Student: How does a minibinder cover a patch of oily side chains while satisfying the charged ones around it? That is the problem at this site on the 10 kDa chaperonin from Bradyrhizobium.

Target: MARVAVLEELSKAANPKLALKMKVGDLSKVSLMSNRVLVGIYIAPEKTKGGIIRTTGSLKEDVFQACVGLVLKKGATAFQDEPESNTFFHGQNVEDGDWVVFRPGDARRVQINGVDCRFIEDVLIDMVIDDPEIVTHDGK

Starting binder: SEMERQRREYREDRRALARAAEEFLERYRASPDYDPEVEREHQAEIAEAFEQLLRLYPSEMAEIAQ

Backbone model:
Amino acid sequence: MARVAVLEELSKAANPKLALKMKVGDLSKVSLMSNRVLVGIYIAPEKTKGGIIRTTGSLKEDVFQACVGLVLKKGATAFQDEPESNTFFHGQNVEDGDWVVFRPGDARRVQINGVDCRFIEDVLIDMVIDDPEIVTHDGK
Amino acid sequence: SEMERQRREYREDRRALARAAEEFLERYRASPDYDPEVEREHQAEIAEAFEQLLRLYPSEMAEIAQ
């Protein structure tokens, strides 16, 4: 009990990327099929900007509506051109550890070691960003 | 190279974890509930966290960690 709390506090205090990586754990023996991408969901901290406190219900909806995540692992053919399907990435590359933006409905939900993750095709990733804080939820 | 990228990431992660661990221990030592036995347990948990971080990277990183 105390051990789990210490690890969680340390990784959260360090940064959101490390928090996701440490909690999800070692993926060296996980293989993703084809062009799939595994993404760990970024949930913004409770907002205190302007004095507005987010409710627990709002935080649960944020998980459901999450559109930003950290690339944890890629399938062997992810981000490779497929001329047969008219799919071209034009030299764009997405690496493990990149933050990406996607449409929530385009991804399958999974949990890995208690981490909310998404499993999505490479072509359905919309953006690569440096800072997950620049994205705000649309309309919710 | 990929190994060079992973080496940089490991060092950055290690530094971030070290800062967080030091801050955690400083807060605990200032706590009115401070207990040296509990601090020893926290230090063991912190050591375990560093081992878990190392396991996220190729085994070659063990040479760099020392």

Tutor: The binder starts with its first helix against target Leu10 and Leu18, and its second reaching from target Arg3 to Lys21 and Met22. Every structure here is computed, and each swap's effect is inferred from the predicted interface rather than measured.

Student: The first trial swaps binder His42 to Tyr and Gln52 to His, in the second helix. His42 grazes target Val6, and Gln52 target Leu7 and Met22. Does predicted binding rise?

Tutor: Yes, it rises, and both swaps are kept. Tyr42 rests against target Arg3, Val4 and Val6, and His52 against target Leu7 and Met22. They also hydrogen-bond to the target backbone at Val4 and Met22, respectively. Either ring may help by combining packing with a polar anchor.

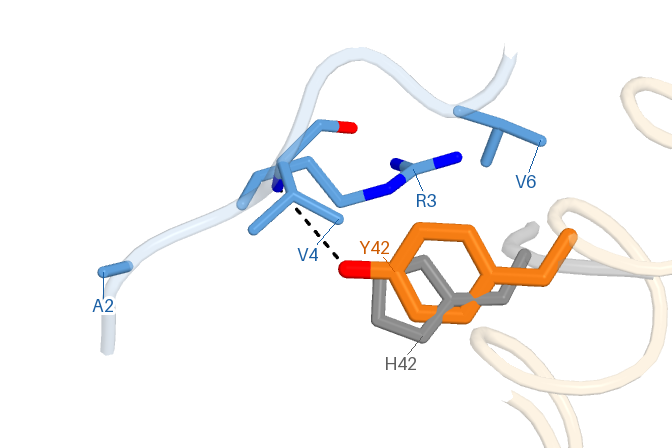
His42 to Tyr beside target Ala2, Arg3, Val4 and Val6, with the old side chain gray, the new orange and target residues blue. Only one of the repeated predictions is pictured each time, with dashes for its possible hydrogen bonds; some don't hold up in repeat predictions, and the text doesn't count them.

Student: Binder Leu17, in the first helix, touches target Leu10 and Leu18. Does Leu17 to Glu compromise binding relative to the best design so far?

Tutor: Yes, severely, the prediction says. No reliable pose emerges, probably because burying a charge among leucines is costly.

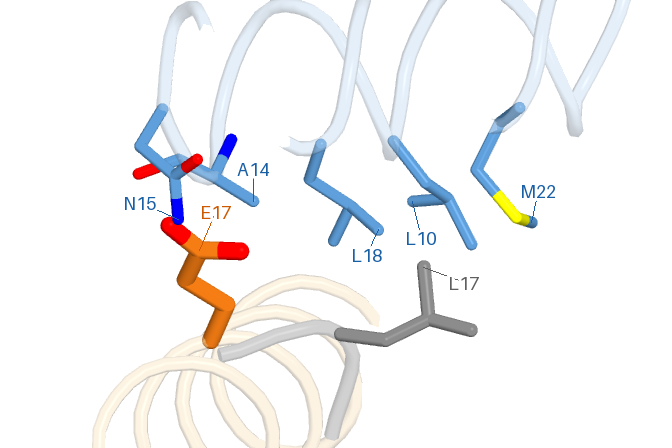
Leu17 to Glu, overlaid on the earlier pose, near target Leu10 and Leu18.

Student: Binder Asp13 touches target Leu18 and forms a salt bridge with target Lys21, while binder Arg40 has no steady partner. Would Asp13 to Glu with Arg40 to Ala bind any differently?

Tutor: Yes, far more weakly, as modelled. Glu13 hydrogen-bonds to target Asn15 instead, and contacts with target Ala14, Arg3 and Val4 are lost elsewhere. The longer acid may shift the binder, though the other swap could contribute.

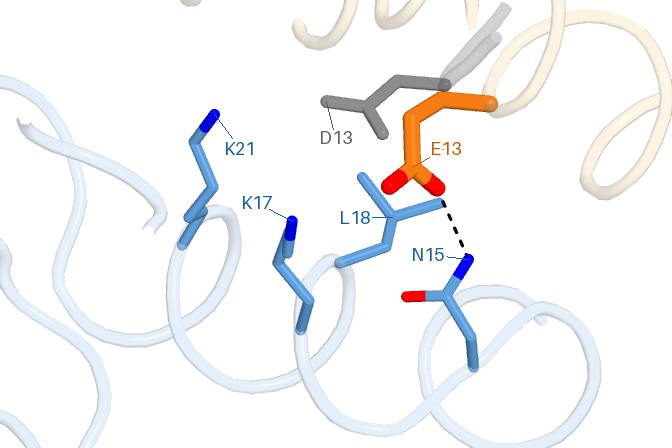
Asp13 to Glu near target Asn15, Lys17, Leu18 and Lys21.

Student: Binder Ala49, in the second helix, brushes target Leu7 and Met22. Can Ala49 to Glu, paired with Asp13 to Glu, out-bind the best design so far?

Tutor: No, it is predicted to fall far short, with no dependable pose. A charge probably suits those oily neighbours poorly, but Glu13 is already suspect.

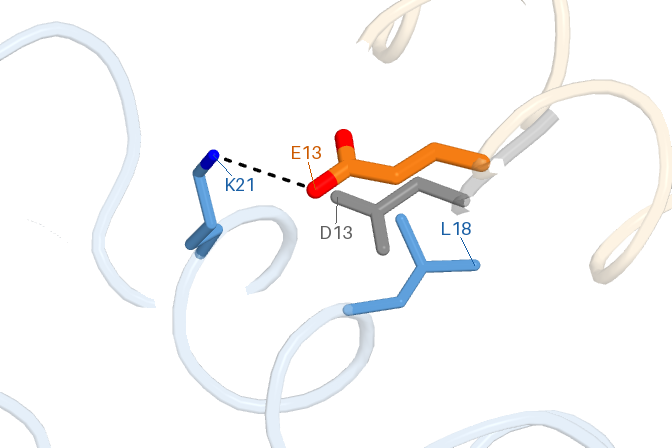
Asp13 to Glu beside target Leu18 and Lys21.

Student: Take binder Asp13 to Ala and Tyr42 to Glu, replacing the partners of target Leu18 and Lys21 and of target Arg3, Val4 and Val6. Is that a downgrade?

Tutor: Yes, a large predicted downgrade, and the binder's placement becomes uncertain. Losing the salt bridge, the ring or both could explain it.

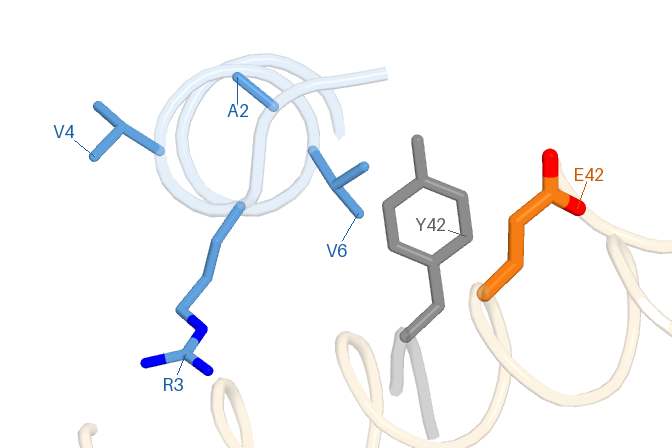
Tyr42 to Glu near target Ala2, Arg3, Val4 and Val6.

Student: Binder Tyr57 hydrogen-bonds to target Lys21, and Ala49 still skims target Leu7 and Met22. Would you expect Ala49 to Ser with Tyr57 to Phe to destabilise the complex?

Tutor: Yes, it is likely destabilised greatly, with no convincing pose computed. Phenylalanine lacks the bonding hydroxyl, while serine brings one into oily surroundings. Either might be responsible.

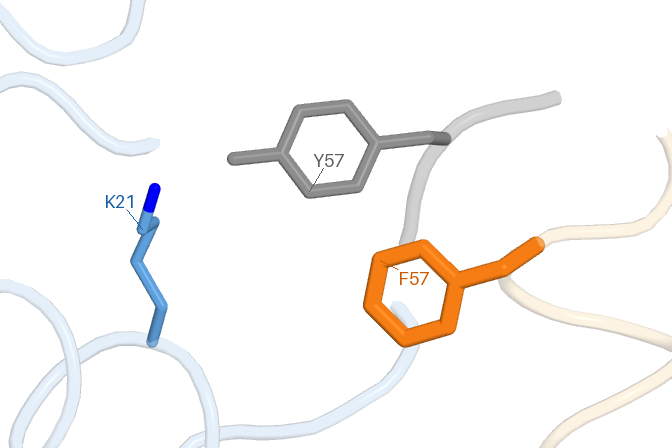
Tyr57 to Phe, overlaid on the earlier pose, beside target Lys21.

Student: Binder Ala21 lightly touches target Leu10, while Glu45 pairs with target Arg3 and contacts target Val6. Does binding rise after Ala21 to Thr and Glu45 to Tyr?

Tutor: No, predicted binding falls sharply, leaving no trustworthy pose. The missing charge pair is a plausible cause, as is crowding by threonine.

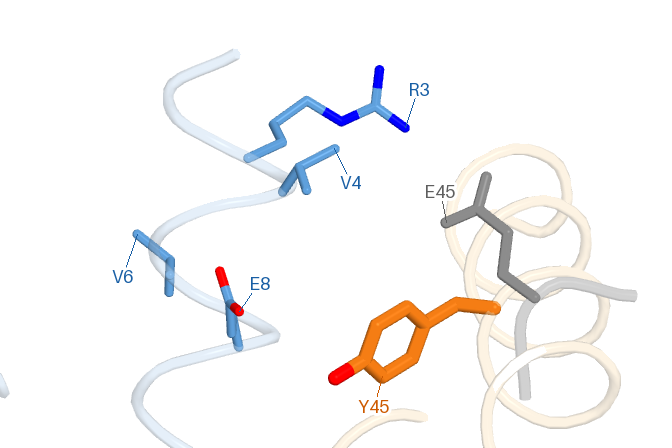
Glu45 to Tyr near target Arg3, Val4, Val6 and Glu8.

Student: Binder Ala49 only just reaches target Leu7 and Met22. Does Ala49 to Thr alone compromise binding?

Tutor: No, it is a predicted improvement and carries forward. Thr49 settles against target Leu7, and binder Ile46 gains target Leu10, although binder Phe24 loses target Val6. Threonine's methyl group may fill a small gap.

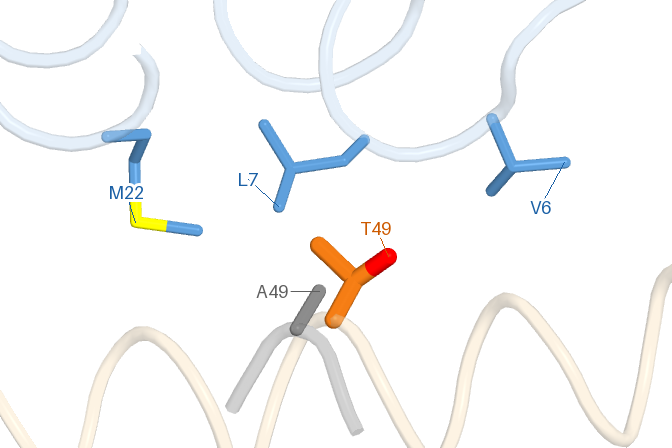
Ala49 to Thr beside target Val6, Leu7 and Met22.

Student: Binder Leu17 now rests on target Leu10, and Glu41 forms a salt bridge with target Arg3. Would Leu17 to Ala with Glu41 to Ala change binding?

Tutor: Yes, it is expected to be far weaker, and no clear pose survives. The alanines remove both oily bulk and a charge, so either loss could matter.

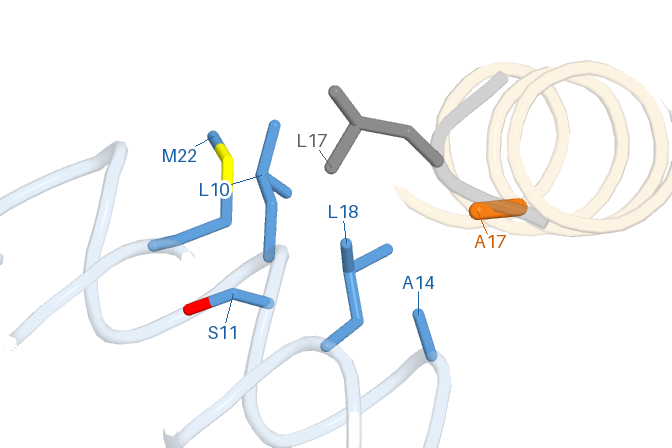
Leu17 to Ala, overlaid on the earlier pose, near target Leu10, Leu18 and Met22.

Student: Binder Ala47, in the second helix, makes no lasting target contact. Can Ala47 to Pro out-bind the best design so far?

Tutor: No, it falls far short in the prediction and cannot be placed reliably. Proline lacks the backbone hydrogen a helix needs, so it probably distorts the helix carrying binder Tyr42 and Thr49.

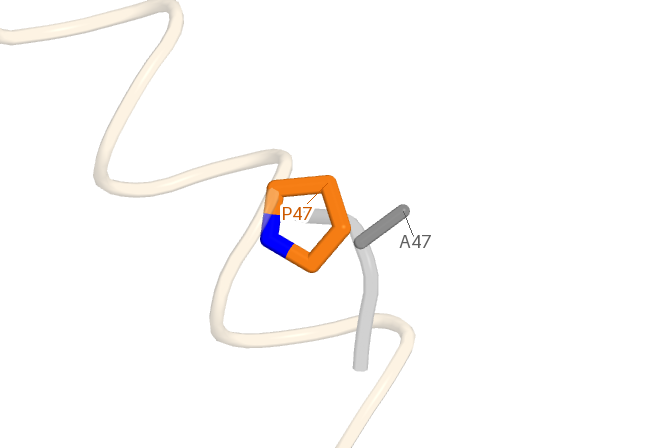
Ala47 to Pro, with no target residue close enough to draw.

Student: Binder Glu45 meets target Arg3 and Val6, and Thr49 meets target Leu7. Should Glu45 to Asp with Thr49 to Ile count as a downgrade?

Tutor: Yes, a steep computed downgrade. Asp45 keeps the bridge to target Arg3, Ile49 touches target Val6 and Leu7, and both reach target Ala2, but binder Ile46 loses target Leu10. The shorter acid or the bulkier isoleucine may seat the helix differently.

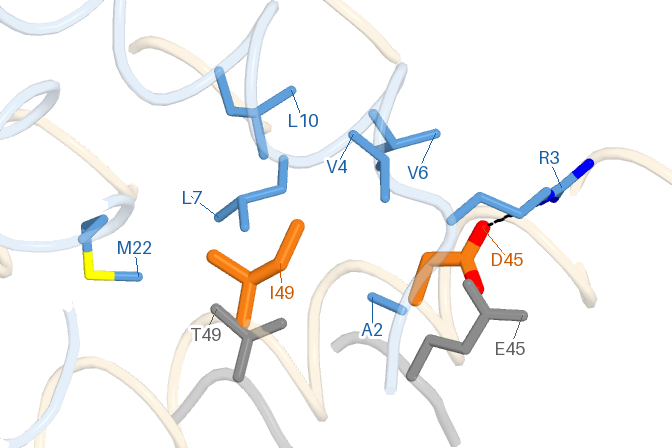
Thr49 to Ile and Glu45 to Asp near target Ala2, Arg3, Val6 and Leu7.

Student: Binder Ala21 now sits against target Leu10. Would Ala21 to Val destabilise the complex?

Tutor: Yes, the complex is predicted to be less stable. Val21 keeps that contact, but binder Arg27 loses its salt bridge to target Glu9, and binder Ile46 leaves target Leu10. The branched side chain may act as a wedge.

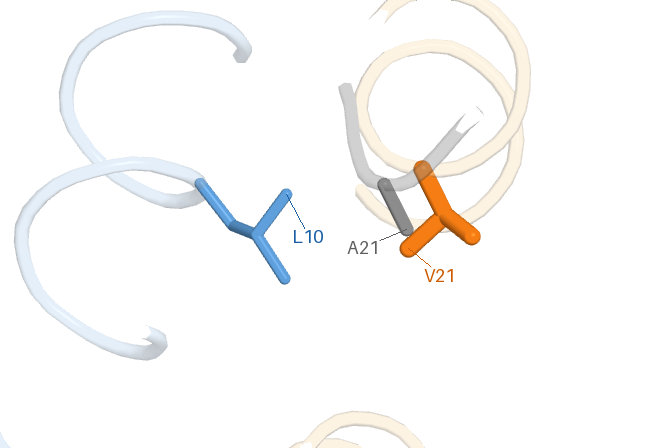
Ala21 to Val beside target Leu10.

Student: The binder's own Glu9 pairs with target Lys21, and its Arg55 grazes target Asp26. Does binding rise after Glu9 to Trp and Arg55 to Ala?

Tutor: No, modelled binding falls. Trp9 lies against target Asp96, and Ala55 has no steady partner. The ring may be a poor trade for a salt bridge, though neither swap is tested alone.

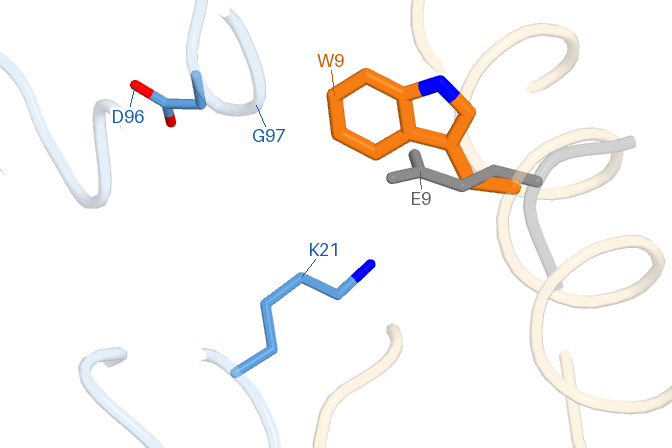
Glu9 to Trp near target Lys21, Asp96 and Gly97.

Student: Binder Glu2, early in the first helix, has no stable target contact. Does Glu2 to Arg compromise binding?

Tutor: No, it is predicted to roughly match the best design so far, and is not kept. Arg2 finds no partner either, which probably explains why reversing the charge matters little.

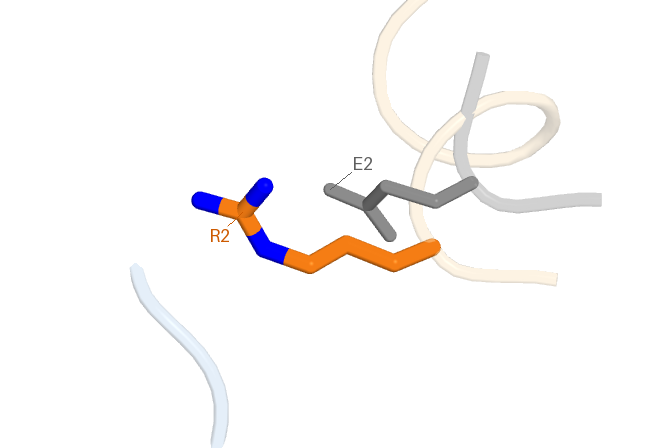
Glu2 to Arg, with no target residue near enough to show.

Student: Would Leu17 to Tyr, where the binder's leucine leans on target Leu10, make it bind any differently?

Tutor: Yes, far more weakly, by prediction. Tyr17 touches target Leu10, Ala14, Leu18 and Met22, and binder Phe24 regains target Val6. However, binder Ala20, Ile46 and Thr49 lose target Ala13, Leu10 and Leu7, respectively. The large ring seems to gain contacts at its neighbours' expense.

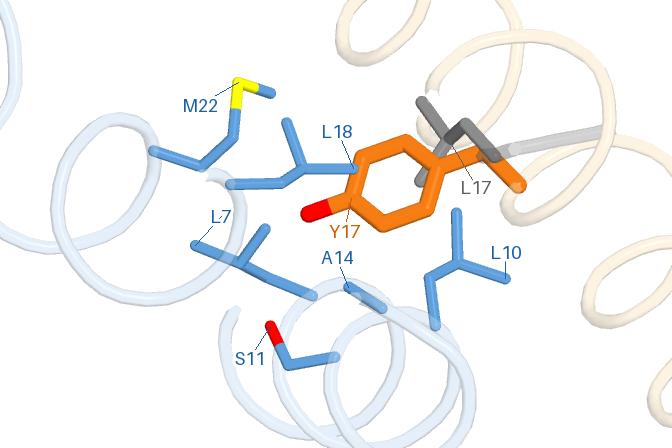
Leu17 to Tyr among target Leu10, Ala14, Leu18 and Met22.

Student: In the second helix, binder Leu53 touches target Met22, while Pro58 has no regular partner. Can Leu53 to Gln with Pro58 to Glu out-bind the best design so far?

Tutor: Yes, the prediction says it can, and both swaps stay. Gln53 still touches target Met22, and Glu58 remains free. Binder Asp13 trades its bridge to target Lys21 for a hydrogen bond to target Asn15. Binder Ala16 and Leu17 gain target Ala14 and Ser11, respectively, while binder Ala20 loses target Ala13 and Ala14. These contacts do not clearly explain the gain, though removing proline may steady the helix.

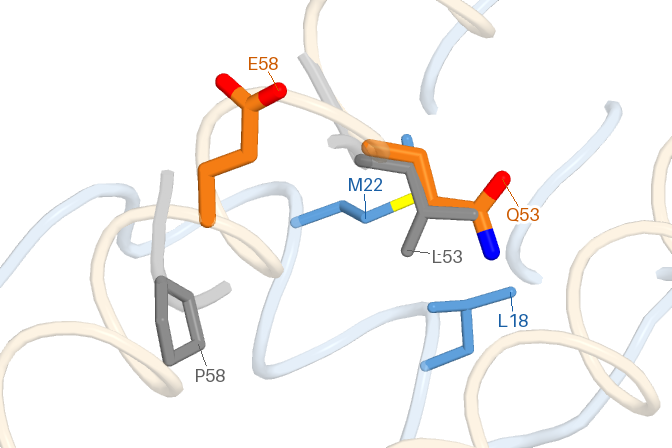
Leu53 to Gln and Pro58 to Glu, with target Leu18 and Met22.

Student: Binder Tyr42 lies against target Arg3, Val4 and Val6, hydrogen-bonding to the Val4 backbone. Is Tyr42 to Gly a downgrade?

Tutor: Yes, a large one, as modelled. Gly42 holds no steady contact, and binder Leu17, Phe24 and Asp33 lose target Ser11, Val4 and Met1, respectively, although binder Glu45 gains packing against target Arg3. The tyrosine probably anchors the start of the target chain, and glycine may also loosen the helix.

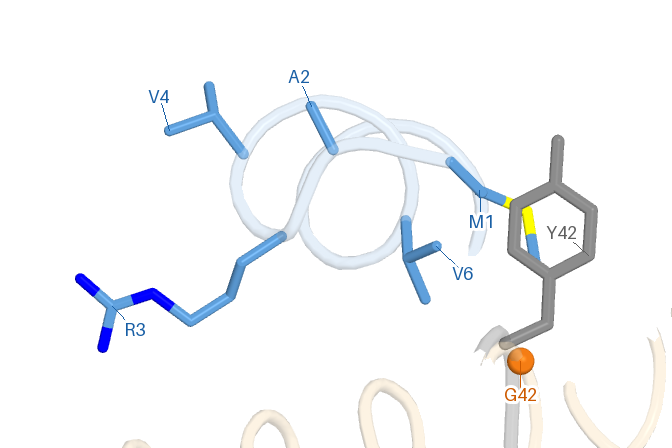
Tyr42 to Gly near target Met1, Arg3, Val4 and Val6.

Student: Which design is best overall?

Tutor: The one carrying His42 to Tyr, Ala49 to Thr, Gln52 to His, Leu53 to Gln and Pro58 to Glu. Its predicted interface is confident and far better than the starting one.

Final binder: SEMERQRREYREDRRALARAAEEFLERYRASPDYDPEVEREYQAEIAETFEHQLRLYESEMAEIAQ

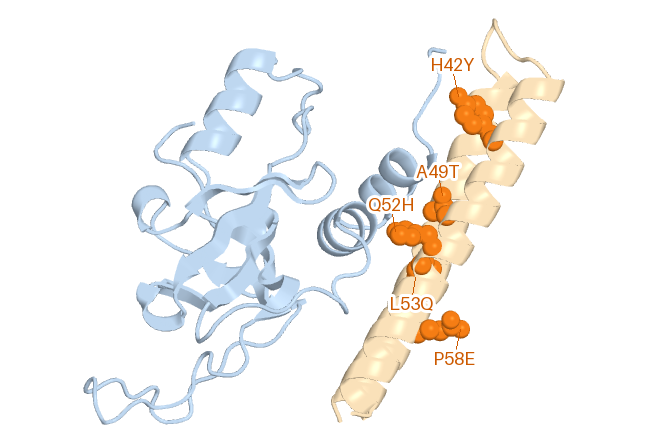
The whole final complex, with the target pale blue, the binder pale orange and side chains that differ from the start as orange spheres.

Student: So what does this target want from a binder?

Tutor: The predictions favor a closely fitted centre over target Leu7, Leu10, Leu18 and Met22. On the binder, that means a medium oily side chain like leucine at 17, a small alanine at 21 and threonine's modest bulk at 49. They also favor rings that pack and hydrogen-bond to the target backbone: Tyr42 and, less certainly, His52.

Around the rim, the favored design sets binder Glu41 and Glu45 against target Arg3, binder Glu9 and Glu60 against target Lys21, and binder Asp13 beside target Asn15, though no trial isolates these acids. The predictions argue against charge or a large ring at binder position 17, extra bulk at 21, stripping the ring from 42, and proline in the middle of the second helix.